Mutational Analysis of a Nanobody Designed Against RecX

The target was the regulatory protein RecX from unclassified Acidobacteriota, possibly a single domain of it: MNEIYGHALKLLSARDYTVAKLREKLEAKFGRVPDEVLDRLIRKRFLDDRRFAENYVDKRKNRGAVALREELLARGVEADLAGEILAGSGWPSLPDAVKAKMNDWNLRAPLQSRDAGRLFRALLRLGYDEDAIREEIERLEQ

The starting nanobody, numbered sequentially along the chain, was: QVQLQESGGGLVQAGGSLRLSCAASGSIFSAINLGWYRQAPGKQREFVAISIGLLDFDAGSVKGRFTISRDNAKNTVYLQMNSLEPEDTAVYYCNVFDSGAQYWGQGTQVTVSA

Co-folded model of the target and the binder:
Amino acid sequence: MNEIYGHALKLLSARDYTVAKLREKLEAKFGRVPDEVLDRLIRKRFLDDRRFAENYVDKRKNRGAVALREELLARGVEADLAGEILAGSGWPSLPDAVKAKMNDWNLRAPLQSRDAGRLFRALLRLGYDEDAIREEIERLEQ
Amino acid sequence: QVQLQESGGGLVQAGGSLRLSCAASGSIFSAINLGWYRQAPGKQREFVAISIGLLDFDAGSVKGRFTISRDNAKNTVYLQMNSLEPEDTAVYYCNVFDSGAQYWGQGTQVTVSA
């Protein structure tokens, strides 16, 4: 137990894990891992799936909610928690997302058709409403 | 500032259906994140159905019985609730994220009798 716990602390010092992924890593090295090891790490706040999911999403909002949900599930985040975290994230409104993309891509109004098309598809991939995107981009093509 | 007002709650027998509406005072056309949450007496508020752009999902507790949708022309968010159970009894709240701010309605009571 102390050897497994000590190794877990070493792994956690290098990066964050979900409970499921840390268990998997420890089992690969030690075989069976007593539940008390993971329970202690949770009680001490060294493991926290909510913290993991919040940090994961906060750093990667450019990927959109559909992709991020799949990534969270693959990393061992429970489905209801993944949904809660994504829902509670500060996703930008369409005007703010447009402004951010134009800054990132060094675009200025009036937009050329190629850039308008690129912007439209990028915003659609992020999940904004198609008619709302069209309205915003048509204003920018003036 | 967006103000939200839920309606459509009431008393319904188990197995029945209700459709909740959430009217917004400001445009929600540009908002990507819409949700329905509920709070039963003595319990914490929980999500029941969420829409984030192309991603729609519901909580495990409602298991596909509830569907969120929006009508941008009417500036309204909907929750279709089917196969209602007594455990669905709660105050239901509409939620919108807009420009990084979160807005809540006042809530509408749903009561499901056995």

All structures and binding outcomes described here were computed predictions, with no experimental measurement behind them.

1. Checked in silico, F29->R in CDR1 looked like a large improvement on the starting binder. F29 had rested against target D131 and A132, placing a hydrophobic ring on an acidic stretch of surface. R29 kept the contact with A132, packed against D129 and formed salt bridges with D129 and E135. A polar side chain presumably suited these carboxylates better than a phenyl ring did. This design became the template, the basis for further mutation and comparison.

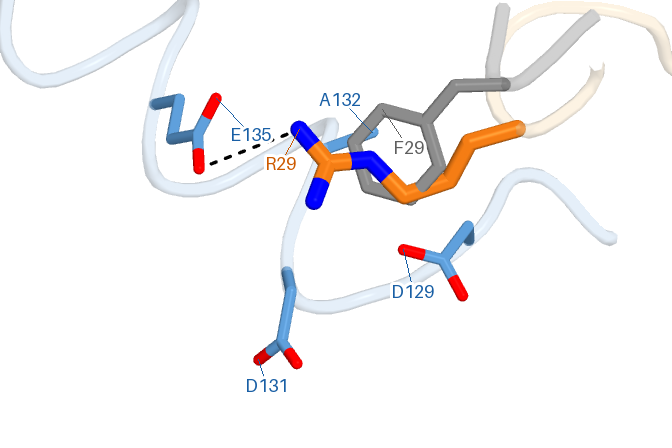
F29->R beside target D129, D131, A132 and E135, with the old side chain in gray, the new one in orange and target residues in blue. Throughout, dashed lines are the polar contacts of just the one model drawn; the discussion ignores those that don't recur across predictions.

2. With S30->N/N33->Y/F97->K, predicted binding improved over the template. In CDR1, N30 retained the main-chain hydrogen bond to target L94 and added packing against L94 and P95, while Y33 kept the bond to the target's A87 backbone and the contact with W91, and also packed on A87. In CDR3, K97 exchanged the phenylalanine's contact with target G88 for a hydrogen bond to the A87 backbone. Elsewhere, binder F47 and F57 reached A87 and binder D98 bonded to target S93, although F47 and G60 lost touch with target D80. Closer engagement around A87 may have helped, but no single mutation could be credited. All three were carried forward in the new template.

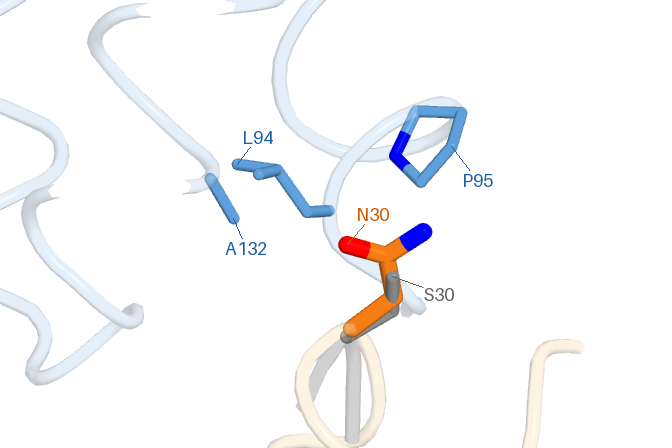
S30->N with target L94, P95 and A132.

3. The computed reading of S99->D in CDR3 was probably no real difference in affinity. S99 had hydrogen-bonded to target S93 and D96. The aspartate preserved the bonds to the backbone and side chain of S93, but lost the bond to D96 and lay against it, bringing like charges together. That repulsion apparently cost little. The template kept S99.

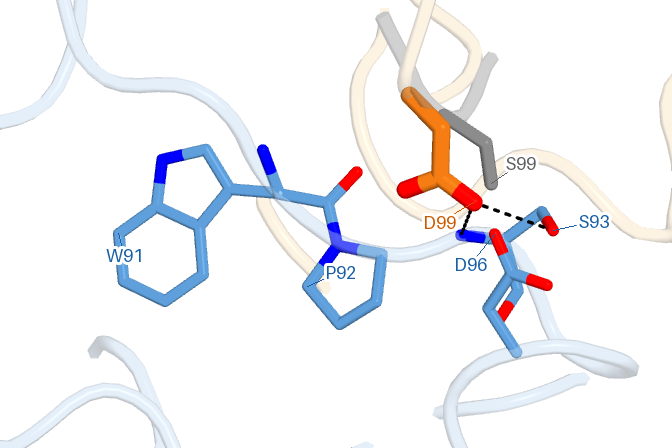
S99->D with target W91, P92, S93 and D96.

4. I52->V in CDR2 was expected to lower affinity for the target. I52 had fitted against a hydrophobic patch formed by target A65, L86 and W91, and valine, one carbon smaller, no longer reached L86. Binder F57 shifted from target A87 to L86, and K97 gained a bond to the target's S89 backbone, but these changes evidently did not compensate. The patch seemed to favor the fuller fit of isoleucine, which was retained.

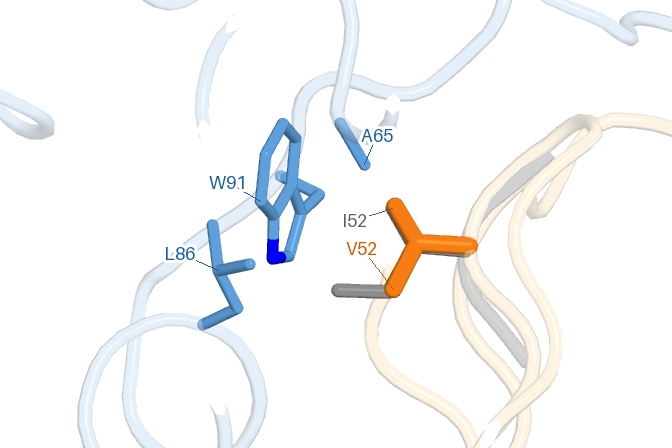
I52->V with target A65, L86 and W91.

5. When it came to I52->Y, modelled binding became much worse. The complex could not be placed with confidence, so no new contacts could be assigned. A rigid, hydroxyl-bearing ring may have been too bulky for the space that isoleucine occupied between target A65, L86 and W91. The template was unchanged.

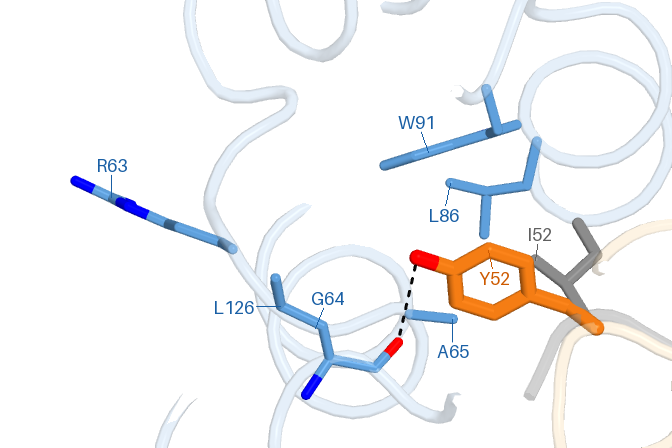
I52->Y with target R63, G64, A65, L86, W91 and L126.

6. The prediction for R29->Y/I52->Q/L55->F was a large loss of binding. Again, no reliable arrangement of the complex emerged. The mutations removed the charge facing target E135, put a polar amide at the hydrophobic patch around target W91, and enlarged the CDR2 leucine that had packed against target A65, V66 and R69. Any of these could have contributed, and none was adopted.

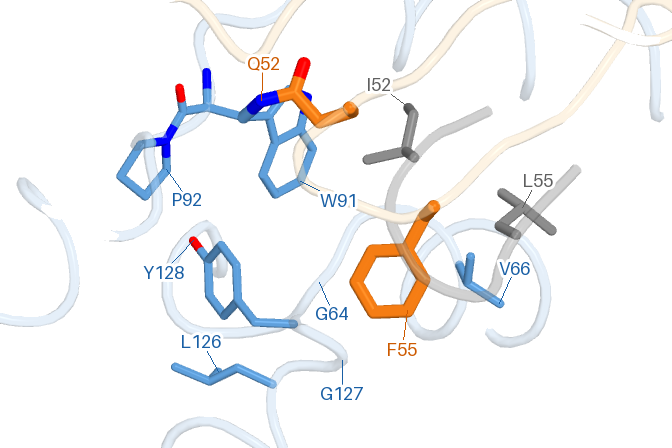
I52->Q and L55->F with target G64, V66, W91, P92, L126, G127 and Y128.

7. In silico, I32->F in CDR1 looked like a severe setback. I32 had packed against target W91 and Y128, and phenylalanine kept those contacts while extending to L126 and G127. However, binder N30 lost both its main-chain bond and its packing with target L94, and R29 lost contact with target A132. The ring probably displaced the neighboring part of the loop, so its added contacts came at the expense of existing ones. I32 stayed in the template.

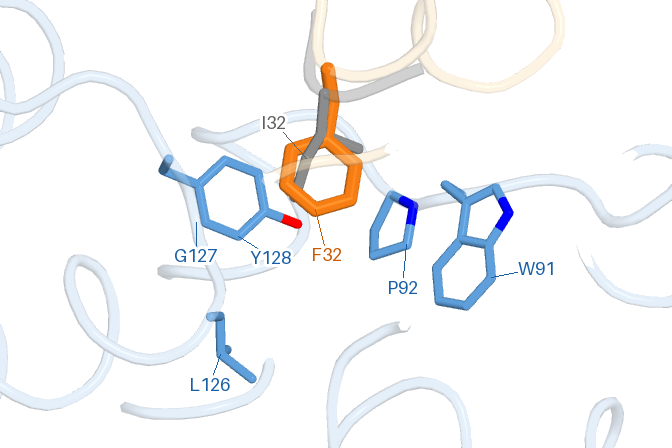
I32->F with target W91, P92, L126, G127 and Y128.

8. With N30->I/I32->T/Y33->F, predicted binding deteriorated sharply. I30 reproduced the asparagine's contacts with target L94 and P95. The smaller, more polar T32 touched target Y128 but no longer W91, and F33 still packed on target A87 and W91 but, lacking the hydroxyl, made no bond to the A87 backbone. Binder D98 also lost its bond to target S93. The changes at 32 and 33 were the likelier causes, though neither was isolated, and the design was set aside.

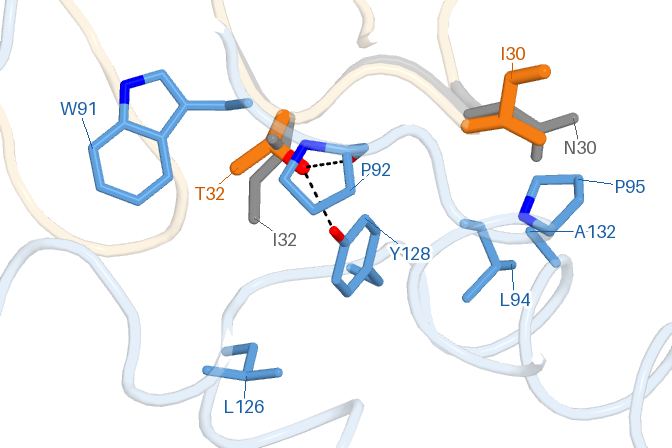
N30->I and I32->T with target W91, P92, L94, P95, L126, Y128 and A132.

9. For R29->N, the calculation suggested essentially the same affinity. Asparagine still packed against target D129 but gave up the contact with A132 and the salt bridge to E135. The salt bridge therefore appeared dispensable, and the gain in design 1 may have owed more to replacing phenylalanine with a polar residue than to positive charge. The template kept R29.

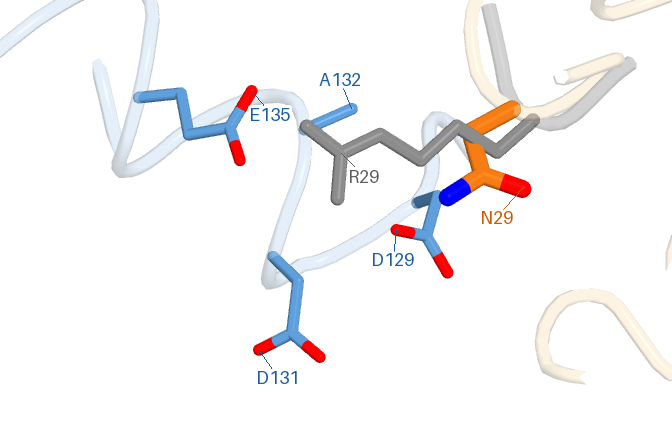
R29->N with target D129, D131, A132 and E135.

10. G53->H in CDR2 was expected to reduce affinity greatly. The glycine had only grazed target L126 and G127, and with histidine the binder had no dependable modelled position. There may have been no room for the side chain, or the loop may have needed a backbone conformation that glycine adopts most easily. G53 was retained.

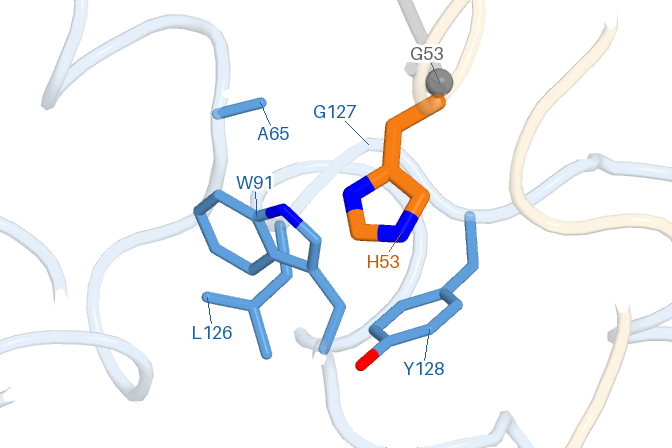
G53->H with target A65, W91, L126, G127 and Y128.

11. As for Y33->S/I52->L/D98->E, computed binding was far weaker. S33 scarcely reached target A87, losing the tyrosine's hydrogen bond and its packing on W91. L52 touched target A65 and L86 but also missed W91, and E98 made no lasting contact in place of the bond to target S93. Binder N30 came away from target L94 and R29 from D129, while F47 and G60 returned to target D80 and S99 packed on S93. Uncovering W91 was a plausible cause, although the mutations could not be separated. None was kept.

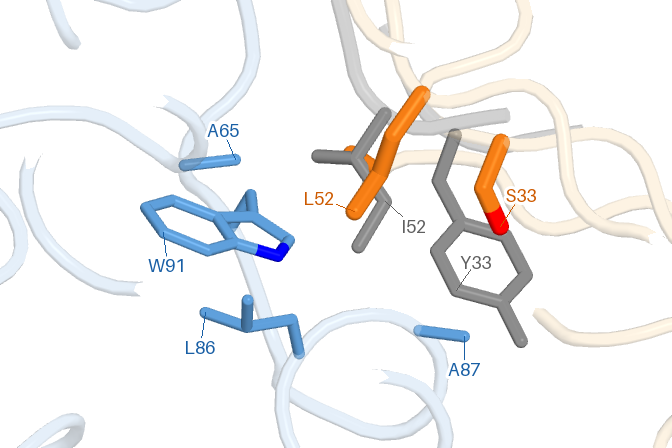
I52->L and Y33->S with target A65, L86, A87 and W91.

12. The predicted outcome of R29->Y/F57->H/K97->Q was a loss of affinity. Y29 preserved the packing on target D129 and A132, with a hydrogen bond to E135 replacing the salt bridge. In CDR2, H57 touched target G83 but no longer A87. Q97 lost the bond to the A87 backbone and only brushed target S89, G90 and W91, and binder L55 lost contact with target V66. Since design 9 had tolerated losing the salt bridge, the weaker hold on A87 seemed the better explanation, though not a demonstrated one. The template stood.

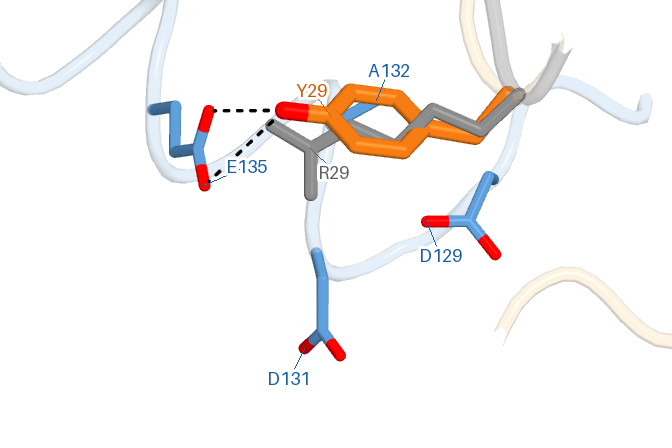
R29->Y with target D129, D131, A132 and E135.

13. Examined computationally, G53->R looked like a major step backward. As with histidine, no trustworthy complex replaced the glycine's light contact with target L126 and G127. A flexible, positive side chain gave no benefit despite the nearby target D129, which again suggested a constraint of space or backbone geometry. Glycine remained.

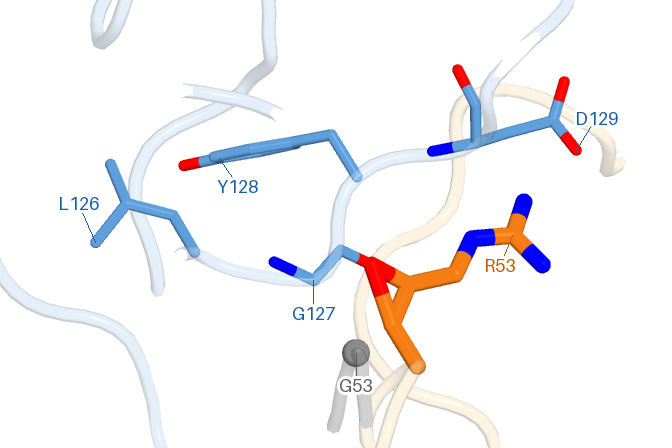
G53->R with target L126, G127, Y128 and D129.

14. With I32->W, predicted binding fell far below that of the template. The model yielded no credible placement of the binder. Together with design 7, this suggested that the site against target W91 and Y128 accommodated a compact branched side chain much better than an aromatic one. The mutation was discarded.

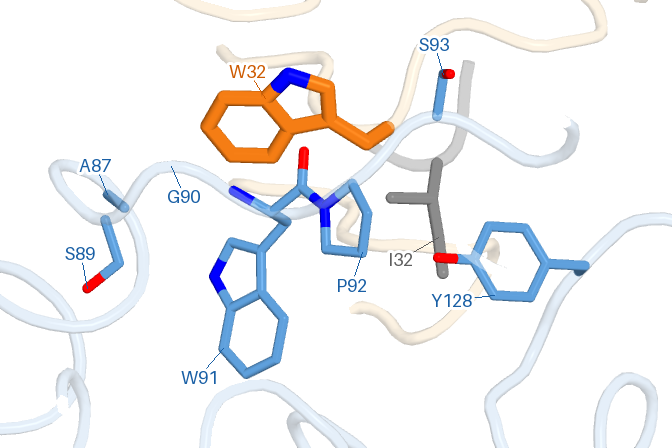
I32->W with target A87, S89, G90, W91, P92, S93 and Y128.

15. The computed assessment of I32->Y/K97->G/D98->E was a probable large drop in affinity. Y32 kept the packing on target W91 and Y128 and added hydrogen bonds to the backbones of A65 and L126. In CDR3, however, G97 lost the bond to target A87, E98 hardly touched target S93, and S99 lost its bonds to the S93 backbone and D96. Binder framework residue N72 also lost its bond to target D129. The result fitted the other aromatic substitutions at 32, but the loosened CDR3 could equally have contributed. The template was again unchanged.

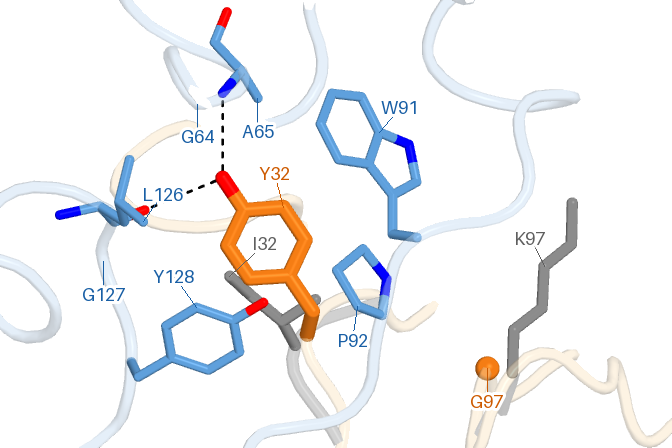
I32->Y and K97->G with target G64, A65, W91, P92, L126, G127 and Y128.

16. D98->Y in CDR3 was expected to leave affinity about intact. Tyrosine packed against target S93 where aspartate had hydrogen-bonded to it. Binder K97 traded its bond to target A87 for packing on G88, S99 lost its bonds to the S93 backbone and D96, and F57 gained contact with target L86. Either the new packing offset the lost bonds or those bonds contributed little. D98 was kept.

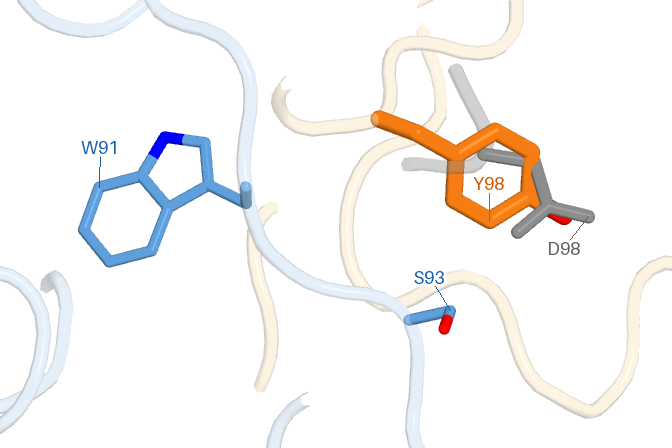
D98->Y with target W91 and S93.

The best design overall was design 2, which carried F29->R/S30->N/N33->Y/F97->K. It had a confidently modelled interface and was predicted to bind far better than the starting nanobody.

Its sequence was: QVQLQESGGGLVQAGGSLRLSCAASGSIRNAIYLGWYRQAPGKQREFVAISIGLLDFDAGSVKGRFTISRDNAKNTVYLQMNSLEPEDTAVYYCNVKDSGAQYWGQGTQVTVSA

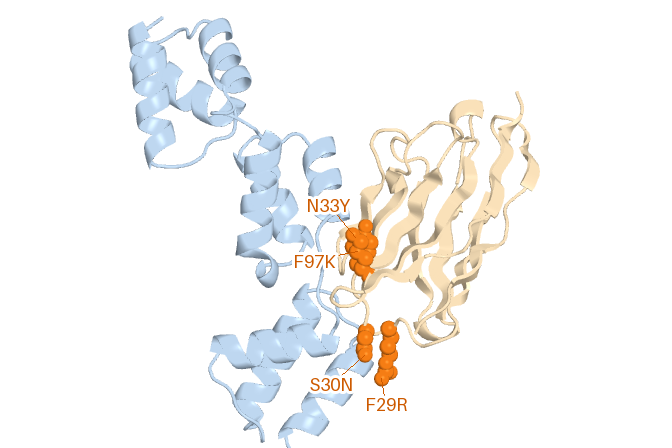
The whole final complex, with the target in pale blue, the binder in pale orange and side chains that differ from the start as orange spheres.

Taken together, the predictions favored a close hydrophobic fit around target W91, with isoleucine at binder position 32 reaching Y128 and isoleucine at 52 reaching A65 and L86. They also favored glycine at 53 and a polar residue, arginine or asparagine, at 29 beside the target's acidic D129 and E135. With less certainty, because these positions were varied only in combination, they supported Y33 and F57 against target A87, L55 against A65, V66 and R69, and a CDR1 backbone that kept residue 30 bonded to L94. K97 belonged to the favored combination, although its bond to A87 appeared replaceable, and positions 98 and 99 each tolerated a substitution. The changes to avoid, according to the predictions, were aromatic rings at 32, a smaller or much bulkier residue at 52, large side chains at 53 and a return to phenylalanine at 29.